# Editing a minibinder against an adenylate kinase

Our target was a eukaryotic homolog of adenylate kinase isoenzyme 6. Its site combined helices and loops, with hydrophobic side chains set among charged ones.

The target sequence: MQTSPDLRTYPNILITGTPGVGKTVMGEAVINSLKEKLNLTNYEYLNVSEIAKGEQFVEEFDSERDTYVLDEDKLLDHLEEKLSDLEKGFVIDYHSSELFPERWIDFVIVLRCDPDVLFKRLEKRGYSEQKVQENVDCEIFQVCSDEAQESYKPEIVFEKQNITIMDLNNNAEFIVSLVQNKIQK

The starting minibinder, 67 residues long: EEISDEEFLEFAQEIFDGMDDPDFDPYKAIIERFIDKPGLEERLRETFSGIPRERIAELIEEVRARR

Predicted structure:
């Protein structure tokens, strides 16, 4: 499998967490910091939600469950093709960390945000009251954090508060240090 | 007129709080707000760790070109 951790030089970073915690801004900050501090220009940012939407991996109707579901097989096949490029490293952004085979990921960063702050952020996005409450409940009950801890080895899972610009800067520096330490080994 | 530390940080934090949109560049929004003030590039470097100097210069030129 060309996605084996033994074959790659550049660690893959998964940034996960409840919608609204700042995963996308963090992904850009990490890409920028890898260029500036490590002179690494071979990192690619993968926004999985946008990839699924842009490639039209539209959920087929599941007649057994009477609902629409994401076509995970097509999405994962597409991502595997990208991740097989051993000359690159990847910063992957998605709210559900259990989607990915464990072997694809070297470090998992779970971004956290106080529920009050998250509520205000999601309201600004124009979500319905129900959608806002569902996501805030997700954060209150630590759904994304628990999922990451259940899906990956604890030594590669890191929980980070991401509320302020100071948090953003500190978290990006932390992630760059993980990459640096891994590459030097 | 120099950029007020309080005004800059308050606006930058507000932009950061409001955006988790892959098509939105929060740095451009901040730059647009303060484009006419001296010392913007230095203030951005002080506030945001890791953003390359060349990236800041590109964003500033992009904002100026649209005006």
């Amino acid at each position: 499998m060309q996605t084996s951790p033994d074959l790659r030089t550049y660690p893959n970073i998964l940034i996960t967490g409840t919608p609204g915690v700042g995963k996308t801004v963090m992904g850009e900050a990490v890409i920028n910091s890898l260029k500036e501090k490590l002179n690494l220009t071979n990192y690619e940012y993968l926004n999985v939600s946008e990839i699924a939407k842009g490639e039209q991996f539209v959920e087929e109707f599941d007649s057994e469950r009477d609902t629409y579901v994401l076509d995970e097989d097509k999405l994962l096949d597409h991502l595997e093709e990208k991740l097989s490029d051993l000359e690159k490293g990847f910063v992957i952004d998605y709210h559900s960390s259990e989607l990915f085979p464990e072997r694809w990921i070297d470090f998992v960063i779970v971004l956290r945000c106080d529920p009050d702050v998250l509520f205000k952020r999601l309201e600004k996005r124009g979500y319905s009251e129900q959608k806002v409450q569902e996501n805030v409940d997700c954060e209150i009950f630590q759904v994304c954090s628990d999922e990451a801890q259940e899906s990956y080895k604890p030594e590669i899972v890191f929980e980070k508060q991401n509320i302020t610009i100071m948090d953003l800067n500190n978290n990006a520096e932390f992630i760059v240090s993980l990459v640096q330490n891994k590459i030097q080994k | 007129e120099e950029i007020s530390d309080e005004e800059f940080l308050e606006f930058a934090q507000e932009i950061f709080d409001g955006m988790d949109d892959p098509d939105f560049d929060p740095y451009k929004a901040i730059i647009e707000r303060f484009i006419d003030k001296p010392g913007l590039e230095e203030r951005l470097r002080e506030t945001f760790s890791g953003i390359p100097r060349e990236r800041i210069a590109e964003l500033i030129e992009e904002v100026r070109a649209r005006r």

On the target, V25, I165 and L168 offered nonpolar surface, R121 and R125 positive charge, and E28 and E36 negative charge. Every structure and binding outcome here came from computation, not experiment. Each step edited the best design so far, which we will call the template.

## 1. D17Y, T47H and S49Q

Binder D17 formed a salt bridge with target R121. T47 and S49 hydrogen-bonded to target N169, and S49 also to K37 and E173. Replacing all three was expected to hurt. No reliable pose emerged, so contacts could not tell us why.

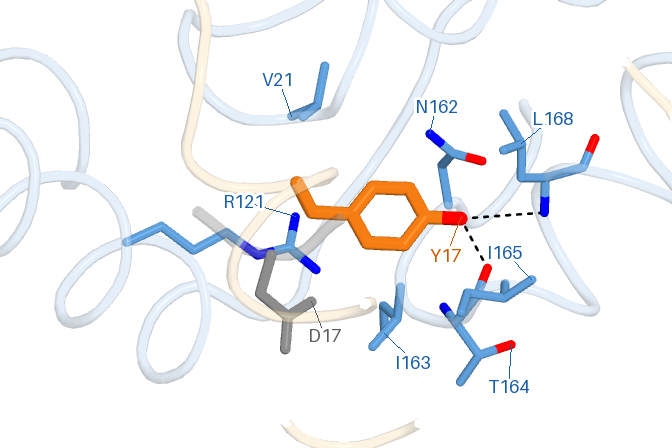
D17Y, with the old side chain gray, the new one orange, and target residues including R121 and I163 blue. The close-ups each come from a single predicted structure, whose polar contacts are dashed; a bond that most other predictions lack is treated as absent in the text.

## 2. D17E, Y27K and F48W

Here D17, the partner of target R121, grew longer. Y27 had grazed target E28 and N32, while F48 lay against target I165. The modelled interface deteriorated. The binder's placement was uncertain, leaving crowding by larger side chains only a guess.

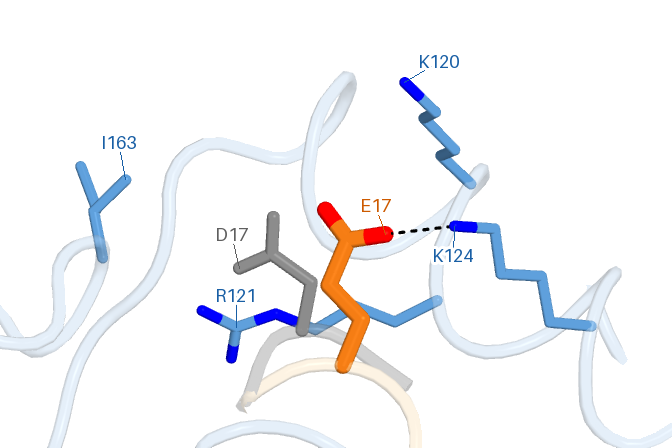
D17E beside target K120, R121 and K124.

## 3. D20S, D25T and R45A

Loop residue D20 paired with target R125 and hydrogen-bonded to the target's G20 backbone. D25 sat near like-charged target E28, and R45 brushed target E36. These edits were predicted to destabilize the complex. No dependable pose resulted; perhaps losing a salt bridge outweighed any relief from repulsion.

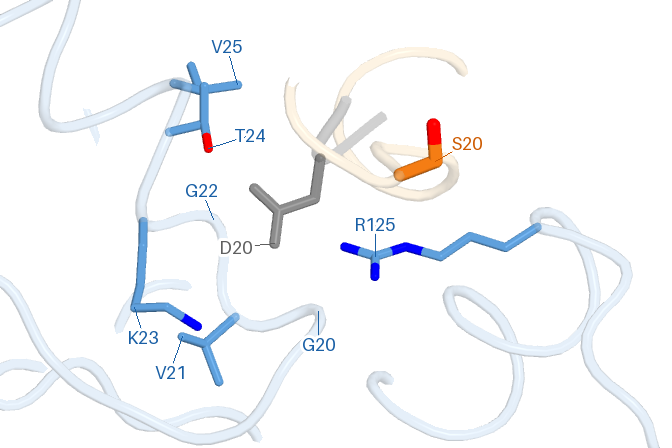
D20S with target G20 through V25 and R125.

## 4. Q13N, F16Y and D17N

Along helix 1, Q13 hydrogen-bonded to the backbone of target I163 and I165, F16 rested on target V25 and L168, and D17 paired with target R121. The combination was predicted to diminish binding. Its pose was unresolved, but shorter reach, an added hydroxyl or lost charge could each have mattered.

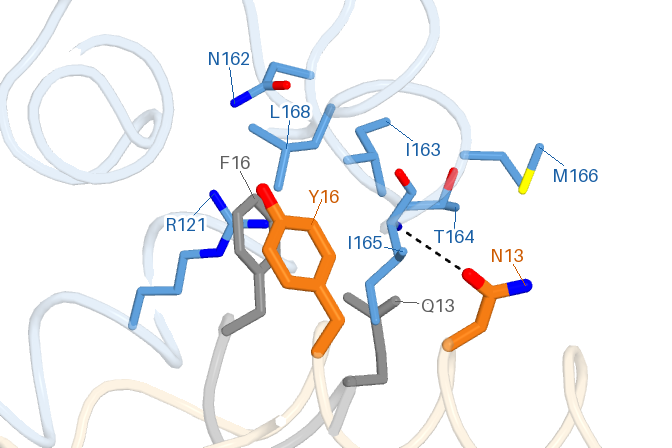
F16Y and Q13N near target I163, T164, I165 and L168.

## 5. D23G and F24S

Neither of these helix 2 residues touched the target consistently. The modelled interface improved, and this became the template.

Binder S24 only skimmed target E28, but nearby D20 gained contacts with target G20 and the K23 backbone, and D21 bridged to target R125. A like-charge approach between binder E54 and target E36 also disappeared. The pair may have let the preceding loop settle differently.

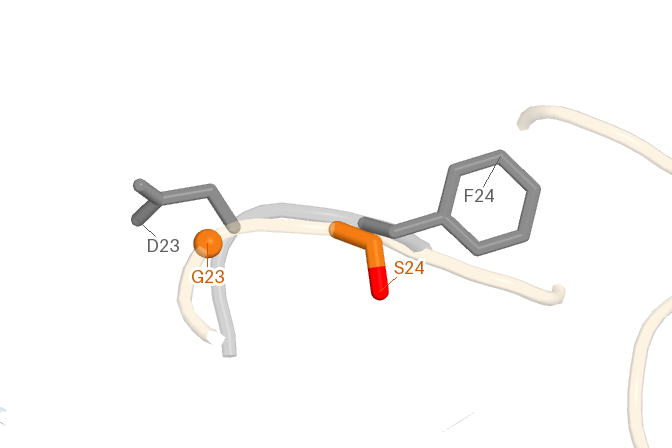
F24S and D23G, with no target residue near enough to draw.

## 6. M19S, D21M, R45K and I51L

M19 leaned on target V25, D21 and R45 formed salt bridges with target R125 and E36 respectively, and I51 grazed target N32 and E36. The edits were predicted to be advantageous, and all four were carried forward.

L51 now nestled against N32, and K45 kept the E36 bridge, while S19 and M21 made only faint contact. Leucine's shape may have fitted better, although with several contacts lost, the gain was not fully explained.

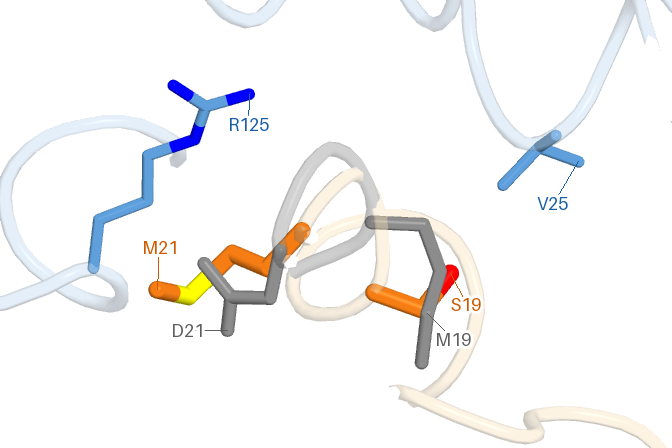
D21M and M19S beside target V25 and R125.

## 7. F16L, D17E and R55K

F16 now covered target V25, I165 and L168, and D17 still paired with target R121; R55 had no steady partner. This set was predicted to be severely damaging, and it gave no trustworthy pose. Plausibly leucine covered too little surface, or glutamate misplaced the charge.

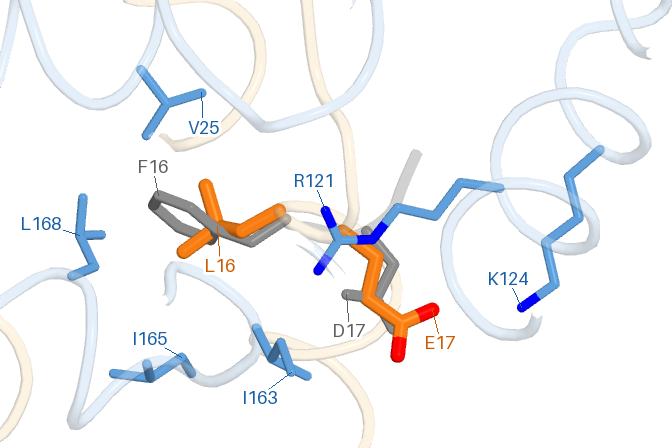
F16L and D17E among target V25, R121, I165 and L168.

## 8. S19M and S49L

S19 lightly touched target V25, and S49 hydrogen-bonded to target E173. Making both hydrophobic was expected to hurt. M19 found no lasting contact, while L49 met target N169 through packing and a backbone hydrogen bond. These larger side chains may have suited their loops poorly.

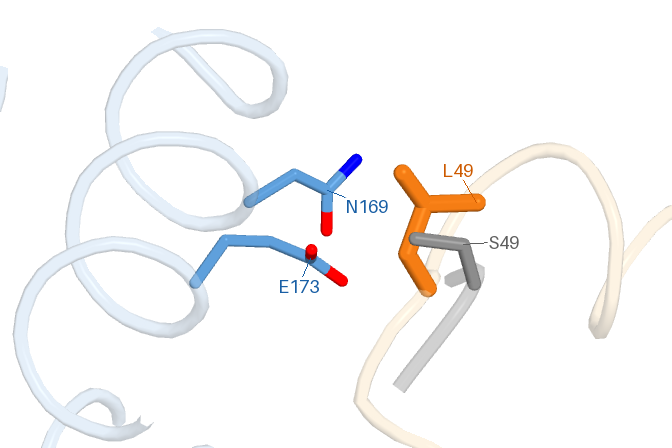
S49L beside target N169 and E173.

## 9. D20Q, G50Q and L51Y

D20 held target R125 and hydrogen-bonded to the backbone of target G22, K23 and T24. Binder G50 skimmed the surface around target N32, where L51 rested. The modelled interface deteriorated sharply, with no credible placement. Lost charge or added loop bulk could have been responsible.

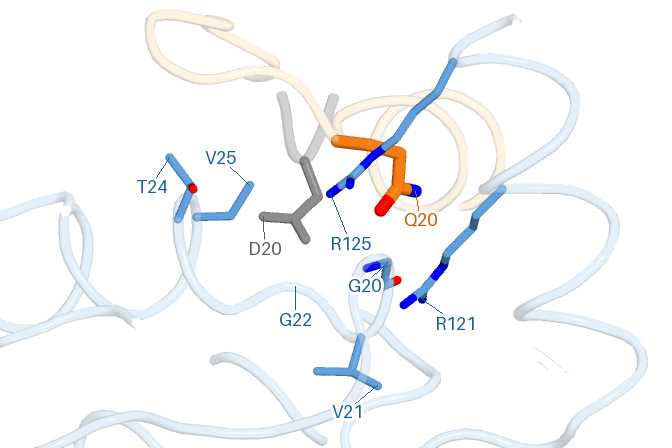
D20Q with target G22, T24, R121 and R125.

## 10. S49A

This lone edit removed the hydroxyl from the serine bonded to target E173. It was predicted to diminish binding greatly.

A49 merely brushed the target. Farther away, K45 lost its bridge to target E36, and D20 lost contact with target G22. That spread suggested a shift in loop shape or seating, beyond one missing hydrogen bond.

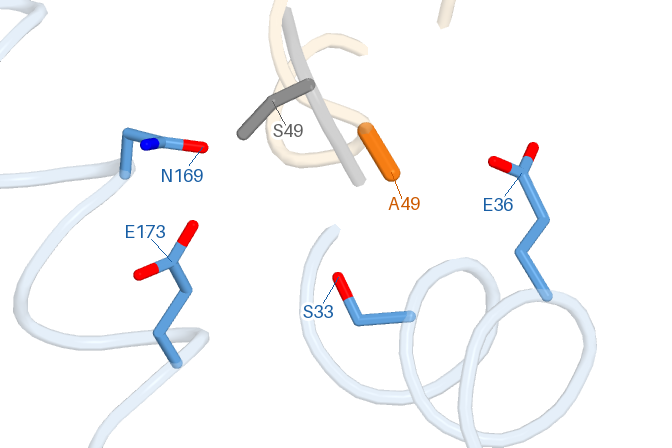
S49A near target S33, E36, N169 and E173.

## 11. Q13V and D20E

Both residues bonded to target backbone, Q13 at I163 and I165, and D20 at G22 through T24, alongside its R125 bridge. Strong destabilization of the complex was predicted. No pose was convincing, but valine's side chain cannot hydrogen-bond, and glutamate may have overreached.

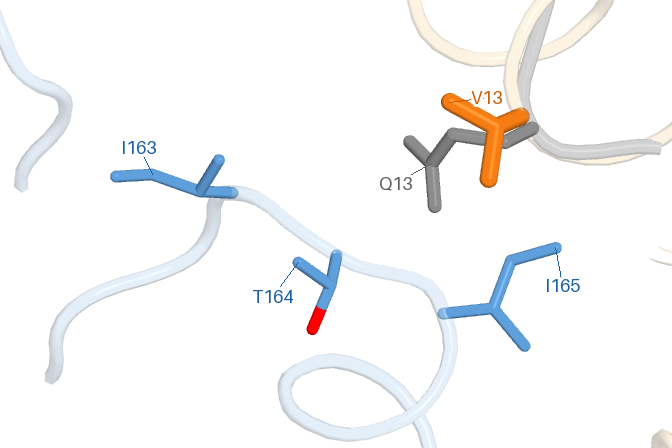
Q13V, laid onto the earlier design's pose, with target I163, T164 and I165.

## 12. P26F

P26, in helix 2, had no regular contact with the target. Phenylalanine here was predicted to boost binding substantially, and it entered the template.

The ring settled on target V25 and L168. Binder L9 and A12 gained packing against target I165, and F16 reached target N162, although D20 gave up some backbone bonds. Burying more hydrophobic surface probably outweighed that loss.

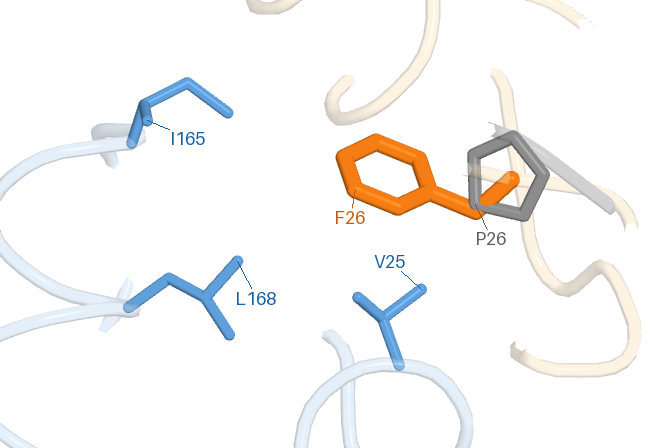
P26F with target V25, I165 and L168.

## 13. A12Y, S19Y and D20E

A12 sat against target I165, while S19 grazed target R125 and D20 paired with it. Enlarging all three was expected to hurt badly. The binder could not be placed with confidence; there may simply have been too little room.

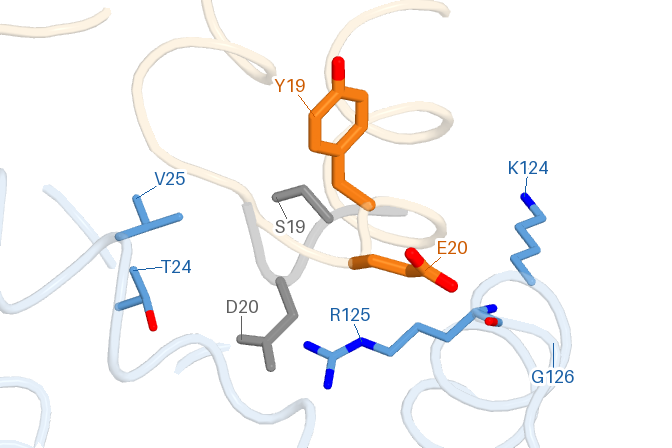
D20E and S19Y near target T24, V25 and R125.

## 14. D17V and P22R

D17 bridged to target R121, and P22 scarcely reached target T24. The pair was predicted to be damaging. V17 held R121 through a backbone hydrogen bond, and R22 formed a salt bridge with target E50. This and other new contacts perhaps failed to repay the loss of the aspartate.

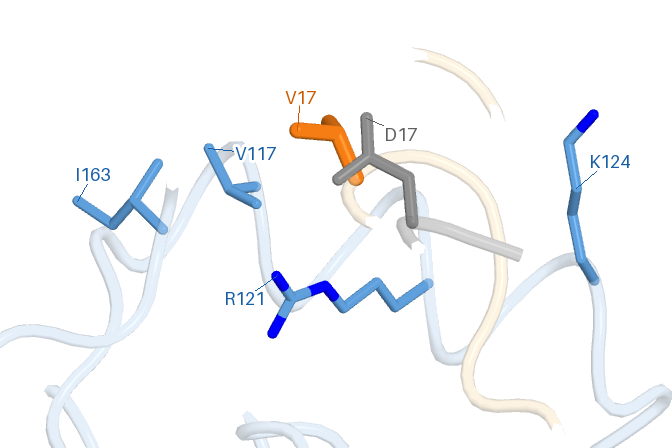
D17V beside target V117, R121, K124 and I163.

## 15. F16A

By now F16 spanned target V25 and N162 through I165. With alanine, the modelled interface deteriorated drastically. A16 hardly reached the target, Q13 stopped packing against target I165, and F26 left target L168. The ring apparently both filled space and supported neighboring contacts.

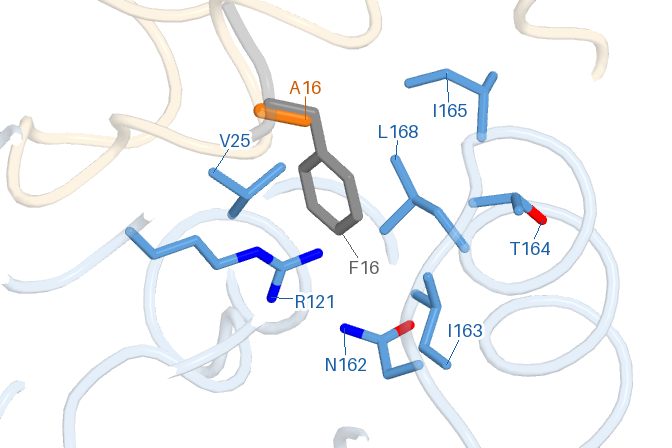
F16A among target V25, N162 through I165, and L168.

## 16. E1S, D5P and S49P

E1 and D5 lacked steady target contacts, while S49 bonded to target E173. Together the edits were predicted to stabilize the complex, and the template took all three.

S1 and P5 remained unengaged, P49 only grazed target E36 and N169, and F26 lost its packing against target L168. Contacts therefore did not explain the gain, but the E173 bond was evidently dispensable here. Proline might have fixed a useful loop shape that alanine could not.

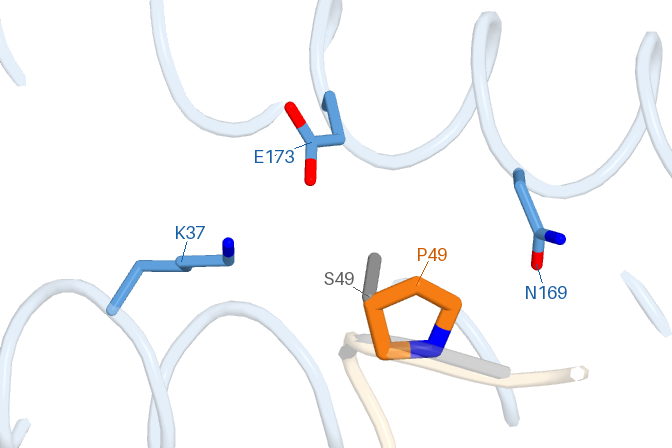
S49P near target K37, N169 and E173.

## 17. S24T

Binder S24 lightly touched target E28. Threonine was predicted to be tolerated, with essentially no change, so the template kept serine. The contact stayed faint, suggesting that the extra methyl had little to do.

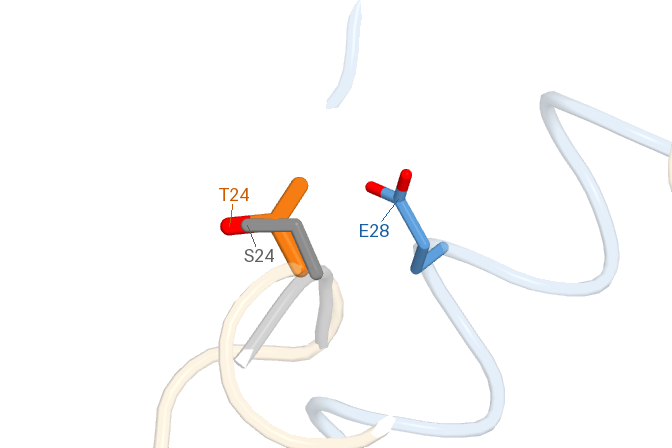
S24T beside target E28.

## What the predictions favored

The best design came from step 16, with a confidently modelled interface predicted to be far better than the starting one. It carried E1S, D5P, M19S, D21M, D23G, F24S, P26F, R45K, S49P and I51L.

Its sequence: SEISPEEFLEFAQEIFDGSDMPGSDFYKAIIERFIDKPGLEERLKETFPGLPRERIAELIEEVRARR

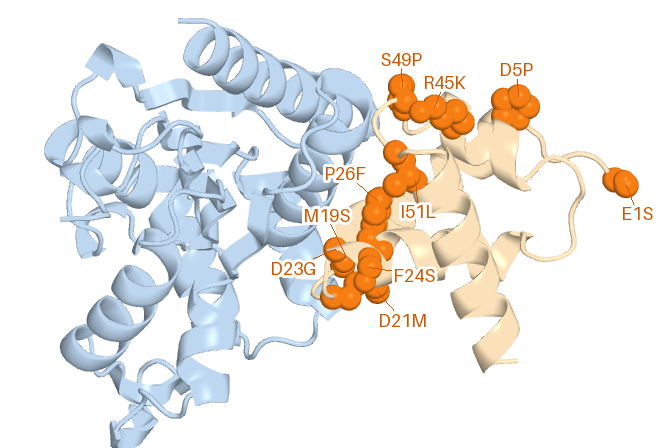
The final complex, with the target pale blue, the binder pale orange, and side chains differing from the start as orange spheres.

So what did this target want? Above all, the predictions favored hydrophobic cover over target V25, I165 and L168. Single edits supported phenylalanine at binder positions 16 and 26, while L9, A12 and F48 added packing against I165.

Around that patch, they favored binder Q13 bonding to target backbone, and aspartates at 17 and 20 facing target R121 and R125. Every variant replacing these fared worse, even with similar side chains, though always alongside other edits. Binder K45 and R55 supplied positive charges for target E36 and E28, and L51 and P52 rested against target N32.

At binder position 49, serine or proline appeared suitable, the latter tested only in combination. The predictions argued against alanine at 16 or 49 and, more tentatively, against tyrosine at 12, 19 or 51 and tryptophan at 48.